Scientist: Which surface of phage protein U does this minibinder cover?

Colleague: A largely nonpolar patch of strands and adjoining loops, which the binder meets mainly with its third and fourth helices. The structures and binding outcomes we discuss are all computed, with none measured.

Scientist: The target sequence is MSTLISVGAAPLRLIGLNPQRLSHQSETRLPGRATFTGMDYQATGRGERLARIEVLTLPHVFGGLDALGWLEAHHLNQDPVTYFRLEANYLGRLLGQVVIRELYVDEERLHPFTGRGRMLTAELGLVFV

The starting binder is PGKELIEAYRKYLGGRYEEEIEELEELAEEIENAEEISEDVVEEAFFVAVYLKGRIPSKKAQDEADQAMFDFFNQIAAKKNQ

What happens with F46→W + F70→A in the binder?

Colleague: F46, in helix 3, touches target L4, I5, F84 and L86, while F70, in helix 4, meets target G92 and L94. The pair is predicted to boost binding and becomes the current lead. W46 trades F84 for target P11 and R13, A70 keeps only L94, and binder E44 loses its salt bridge to R13. The broader ring may cover the strands better, though either mutation could be responsible.

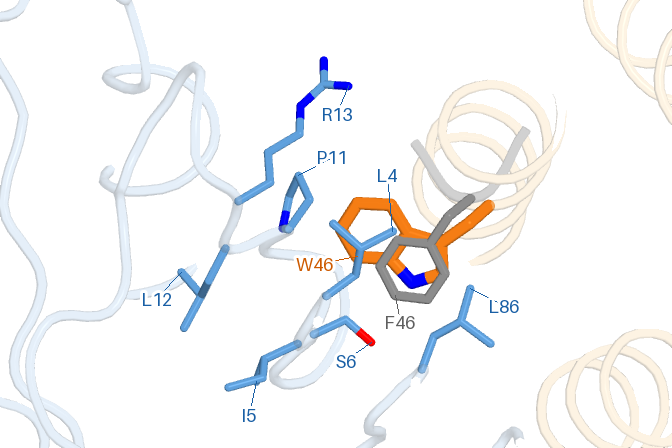
F46→W beside target L4, I5, P11, R13 and L86, with the old side chain gray, the new one orange and target residues blue. Throughout, dashed lines are the polar contacts of just the one model drawn; the text counts only contacts that most of the models share.

Scientist: How about E39→L + E44→L?

Colleague: In helix 3, E39 hydrogen-bonds to the target's M1 backbone and touches M1 and Y90; E44 now has no lasting contact. Predicted affinity decreases sharply, and the binder has no reliable placement. Leucine cannot make that side-chain hydrogen bond, and greasy groups may suit these positions poorly.

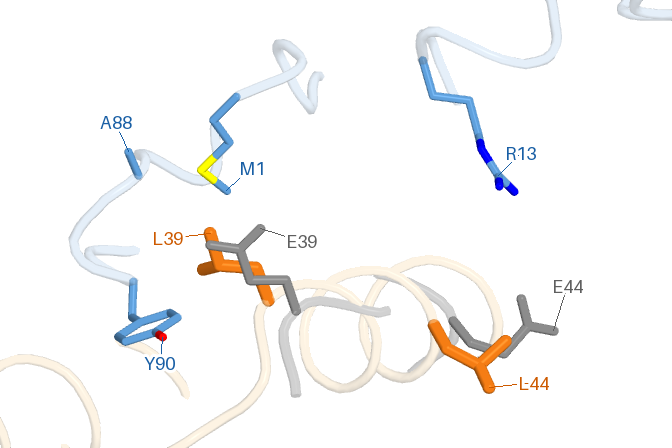
E39→L + E44→L near target M1, R13 and Y90.

Scientist: And E44→R + W46→F + D66→N + A70→L?

Colleague: E44 is free of the target, W46 covers the patch around target L4, binder D66 hydrogen-bonds to target T82, and A70 touches target L94. This comes out far behind in the prediction. R44 finds no partner, N66 keeps the bond, and L70 reaches more of the target. But F46 gives up target P11 and R13, and binder K53 loses its bond to the target's G8 backbone. Those losses may outweigh the added contact.

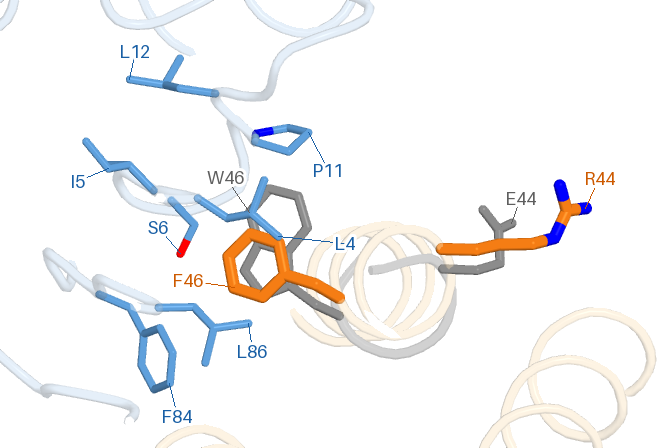
W46→F + E44→R with target L4, I5, P11, F84 and L86.

Scientist: What does V42→P + M69→L do?

Colleague: V42, in helix 3, rests against target M1 and Y90, and M69, in helix 4, against target F84. The modelled interface deteriorates severely, leaving no dependable binding position. Proline lacks the backbone NH a helix needs, so it is my suspect, though L69 may contribute.

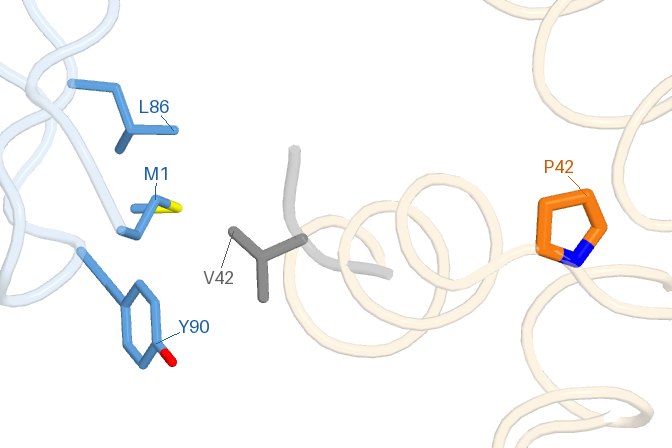
V42→P near target M1, L86 and Y90, overlaid on the earlier design's pose.

Scientist: Where does E26→R + K80→A leave us?

Colleague: E26 sits in helix 2 without a steady partner, and K80, late in helix 4, touches target Y90. The variant scores above the current lead and replaces it. A80 still touches Y90 and R26 stays off the target, so contacts don't explain the gain. Alanine's preference for helices might help.

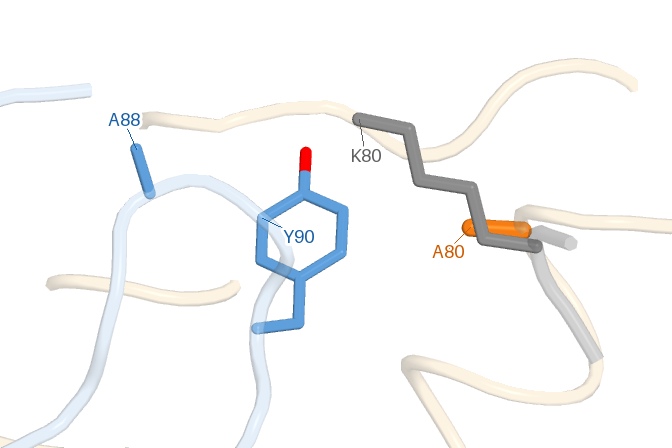
K80→A beside target A88 and Y90.

Scientist: Suppose we take F73→R + A80→V.

Colleague: Both are in helix 4, F73 against target L86 and A80 against target Y90. This is predicted to diminish binding greatly, and no convincing complex forms. Arginine probably brings an unpartnered charge into a nonpolar contact, while branched valine suits a helix less well than alanine.

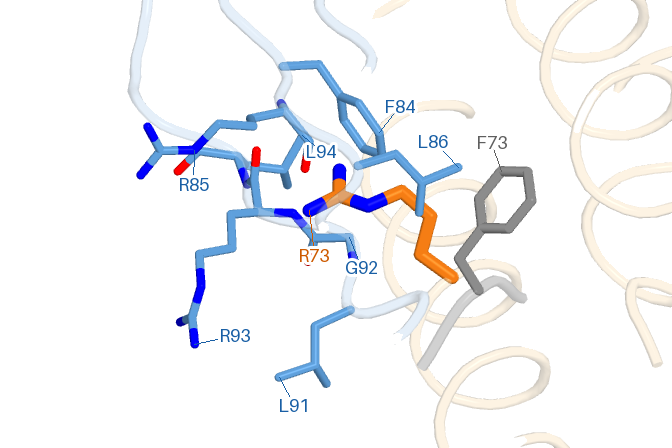
F73→R near target F84, L86 and L94, overlaid on the earlier design's pose.

Scientist: What about W46→V + D66→F?

Colleague: W46 spans target L4, I5, P11, R13 and L86, and binder D66 bonds to target T82. Predicted affinity decreases steeply, with the binder's position left uncertain. Valine is likely too small to fill the tryptophan's space, and phenylalanine cannot replace the hydrogen bond.

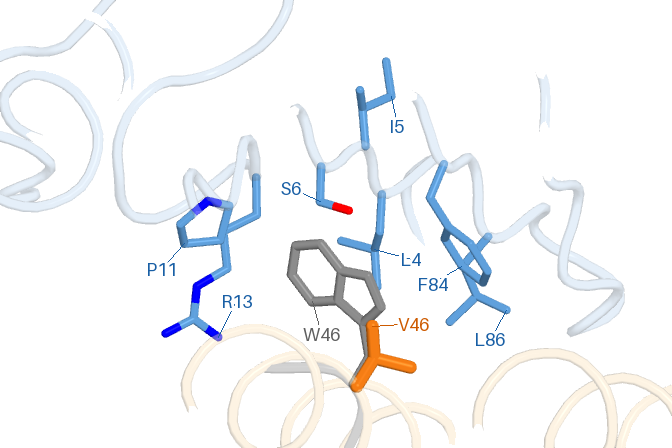
W46→V near target L4, I5, P11, R13 and L86, overlaid on the earlier design's pose.

Scientist: Take A8→L + G14→K + F47→Y + I76→V.

Colleague: Binder A8, in helix 1, and G14, in a loop, make no regular target contact. F47, in helix 3, lies against target P11 and R13, and I76, in helix 4, against target Y90. The modelled interface improves, and all these mutations carry forward in the current lead. The partners stay the same, so the cause is unclear. Tyrosine's hydroxyl may suit the polar edge near R13, or the remote changes may steady the fold.

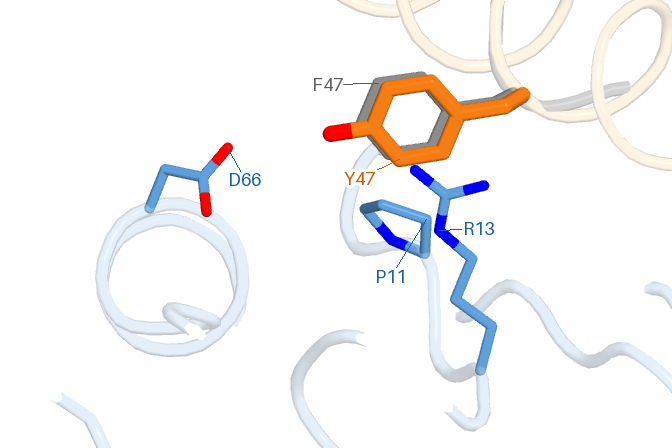
F47→Y with the target's P11, R13 and D66.

Scientist: How does D63→T + A77→S fare?

Colleague: In helix 4, D63 only grazes target T82 and Q97, while A77 nestles against target Y90 and L91. The pair comes out behind in the prediction. S77 adds a hydrogen bond to the target's N89 backbone, and binder N74 gains contact with L91. However, T63 loses touch and binder K59 loses its bond to target Q97. The new bond may not repay that loss or the cost of taking a hydroxyl out of water.

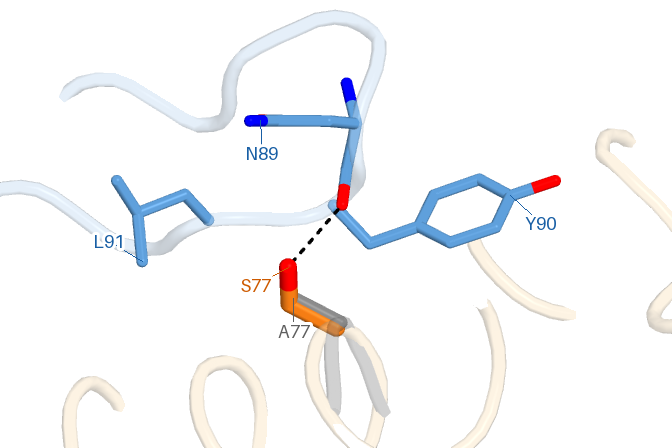
A77→S beside target N89, Y90 and L91.

Scientist: And S38→D + A70→L + D71→N + V76→I?

Colleague: S38, in a loop, skims target Y90. In helix 4, A70 touches target L94, D71 has no steady partner, and V76 touches Y90. The variant scores below the current lead. L70 adds target G92 and binder V42 picks up target M1, yet these contacts don't account for the drop. Both variants carrying L70 trail, hinting that extra bulk there is unhelpful, but neither isolates it.

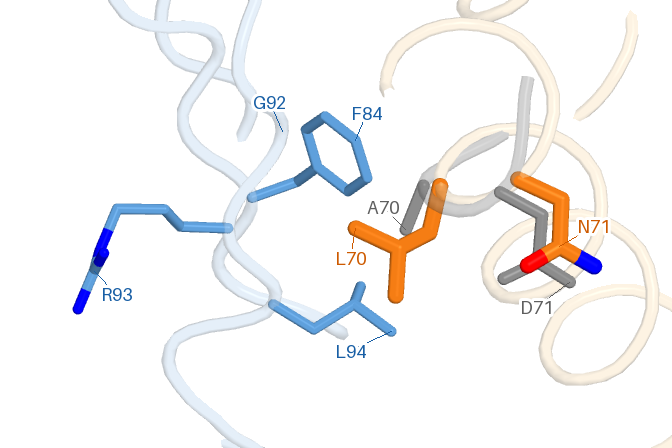
A70→L + D71→N near target F84, G92, R93 and L94.

Scientist: What comes of I37→F + E43→M?

Colleague: I37, in the loop before helix 3, touches target Y90. E43 lies along target L4 and, in the current lead, forms a salt bridge with target R13. Predicted affinity decreases heavily, and no trustworthy arrangement emerges. Methionine cannot pair with the arginine's charge, and F37 might crowd Y90.

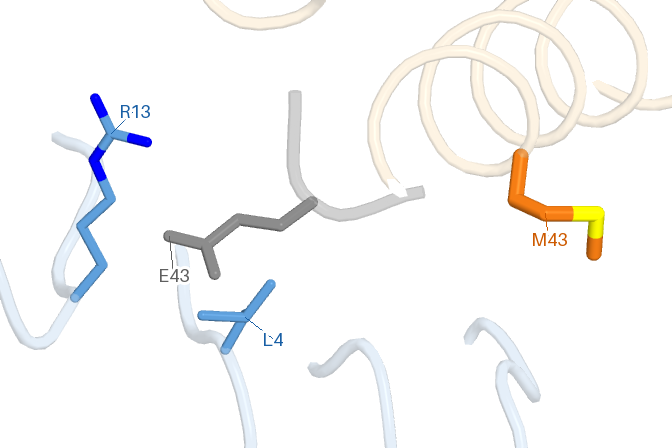
E43→M near target L4 and R13, overlaid on the earlier design's pose.

Scientist: Consider Y47→L + M69→F.

Colleague: Y47 meets target P11 and R13, and M69 meets target F84. This scores far below the current lead. Both replacements keep those partners, while binder A70 loses target L94 and V42 gains target M1. Such modest shifts hardly explain it. Perhaps a flat ring fits proline and arginine better than leucine does, or rigid phenylalanine fits worse than flexible methionine.

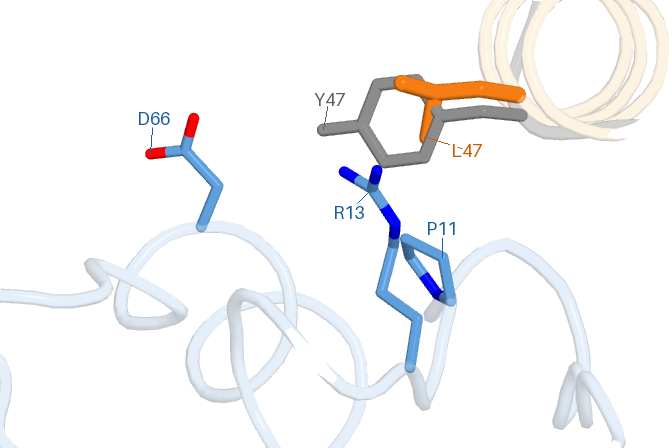
Y47→L with the target's P11, R13 and D66.

Scientist: What is the result of E43→F + D63→L?

Colleague: E43 has its target L4 contact and R13 salt bridge, and D63 brushes target T82 and Q97. The combination comes out well behind in the prediction. F43 touches target L4, L86 and Y90, and L63 remains peripheral, but the salt bridge disappears, as does binder K59's bond to Q97. Added nonpolar contact apparently cannot make up for those polar links.

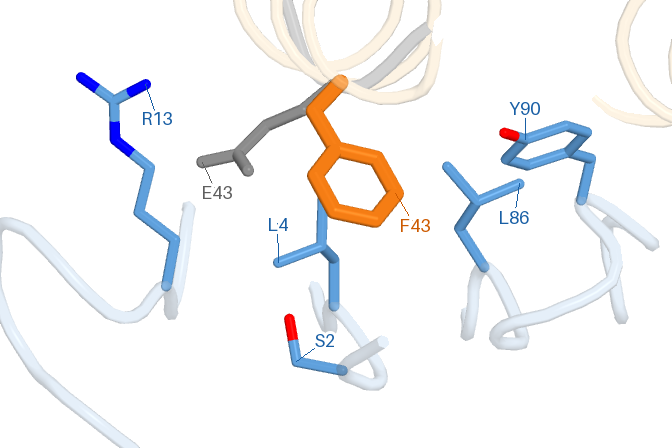
E43→F among target L4, R13, L86 and Y90.

Scientist: How about K53→E + K59→A?

Colleague: K53, in helix 3, hydrogen-bonds to the target's G8 backbone. K59, in helix 4, touches target P80 and bonds to Q97. The modelled interface deteriorates drastically, with no settled position for the binder. Neither replacement can donate a hydrogen bond from its side chain as lysine does, which plausibly loosens this end of the interface.

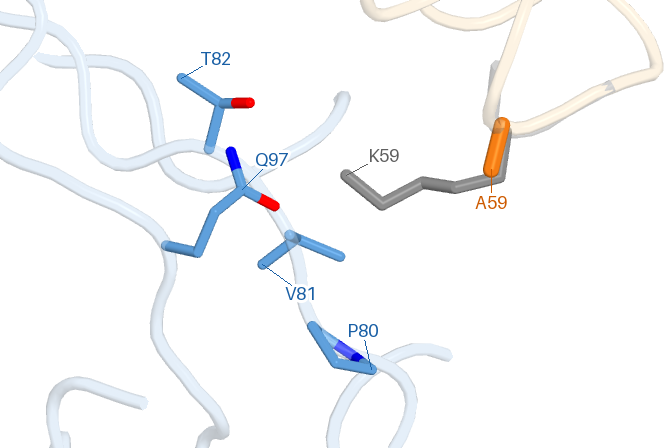
K59→A near target P80, T82 and Q97, overlaid on the earlier design's pose.

Scientist: And E39→S + K53→R + A70→D + A80→I?

Colleague: E39 touches target M1 and Y90, K53 bonds to target G8, A70 meets target L94, and A80 meets Y90. Together they are predicted to diminish binding severely, and the docking becomes unreliable. Aspartate beside a leucine may be costly, and arginine may not reproduce lysine's geometry, but the blame can't be divided.

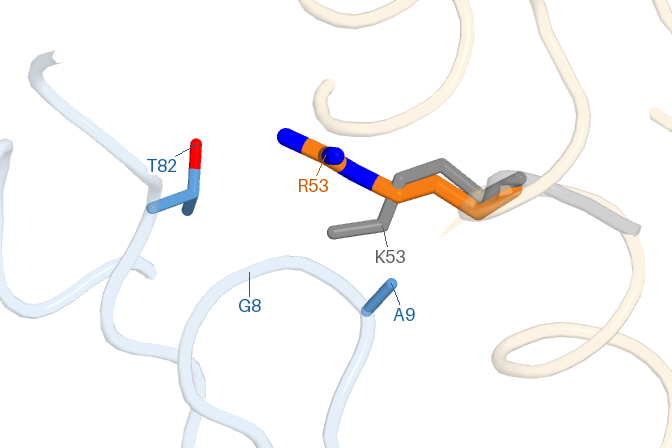
K53→R near target G8, A9 and T82, overlaid on the earlier design's pose.

Scientist: What happens with E39→D + Q67→P?

Colleague: E39 lies against target M1 and Y90, and Q67, in helix 4, just reaches target L94. Predicted affinity decreases. D39 makes hydrogen bonds to the M1 backbone and Y90, and binder V42 gains M1, but binder K59 loses its bond to target Q97. P67 remains marginal to the interface, yet may distort its helix enough to outweigh the gains.

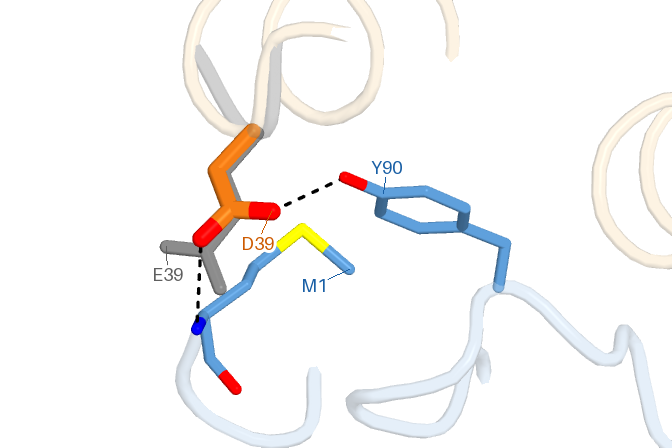
E39→D beside target M1 and Y90.

Scientist: What about E43→F + K53→F?

Colleague: E43 pairs with target R13 and touches L4, while K53 bonds to the target's G8 backbone. This falls far behind in the prediction, without a credible bound position. Phenylalanine can supply neither polar interaction, a likely reason for the decline.

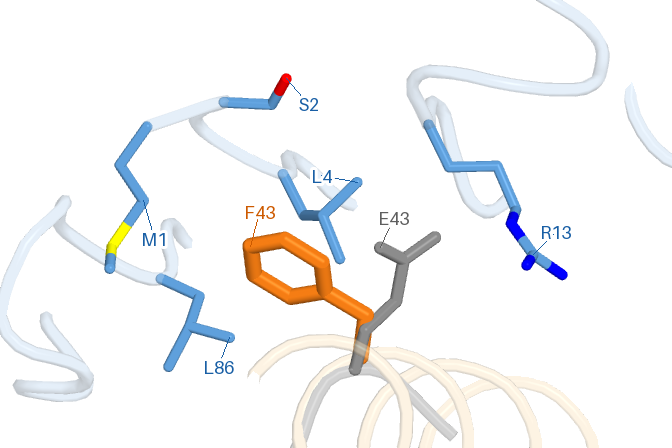
E43→F near target L4, R13 and L86.

Scientist: And E39→A + E43→I + D63→Y + A77→V?

Colleague: E39 touches target M1 and Y90, E43 engages target L4 and R13, D63 grazes target T82 and Q97, and A77 sits against target Y90 and L91. The variant scores far below the current lead, and its placement is uncertain. Isoleucine cannot make the salt bridge, and valine may be too bulky at 77, though the other mutations could matter too.

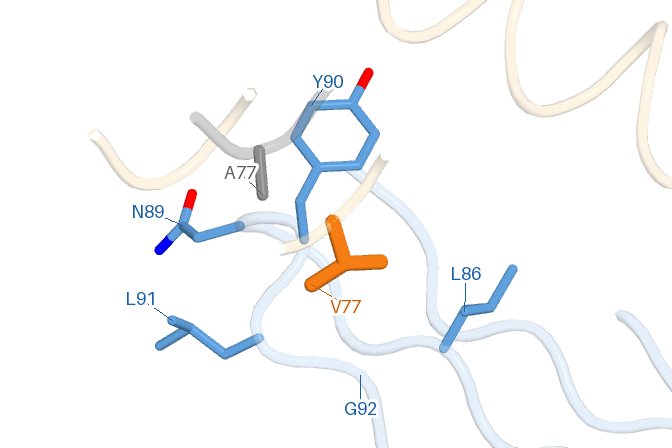
A77→V near target L86, N89, Y90 and L91.

Scientist: Which design is best overall?

Colleague: The lead from round eight, carrying A8→L + G14→K + E26→R + F46→W + F47→Y + F70→A + I76→V + K80→A. It comes out far ahead of the start in the prediction, with a confidently modelled interface.

Its sequence is PGKELIELYRKYLKGRYEEEIEELERLAEEIENAEEISEDVVEEAWYVAVYLKGRIPSKKAQDEADQAMADFFNQVAAKANQ

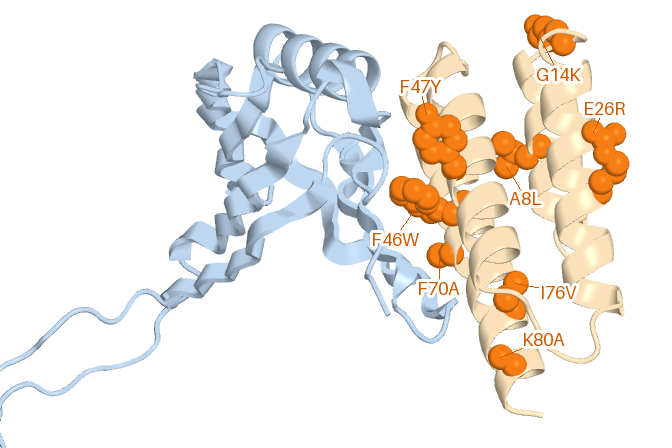
The whole final complex, with the target pale blue, the binder pale orange and side chains that differ from the start as orange spheres.

Scientist: So what does this target want from a binder?

Colleague: The predictions favor a nonpolar center: tryptophan at binder position 46 over target L4, I5, P11 and L86, an aromatic at 47 by target P11 and R13, and V50, M69 and F73 covering the neighboring surface. Binder I37, V42 and V76 surround target Y90, with small alanines at 77 and 80, and another at 70 facing target L94.

Around that center, they favor polar links from binder to target: E43 to R13, K53 to the G8 backbone, K59 to Q97, D66 to T82 and N74 to the G92 backbone. They argue against replacing those links with greasy side chains, putting charges on nonpolar contacts, shrinking position 46, or placing proline in the binding helices. Since every round combines mutations, each single-position preference remains an inference.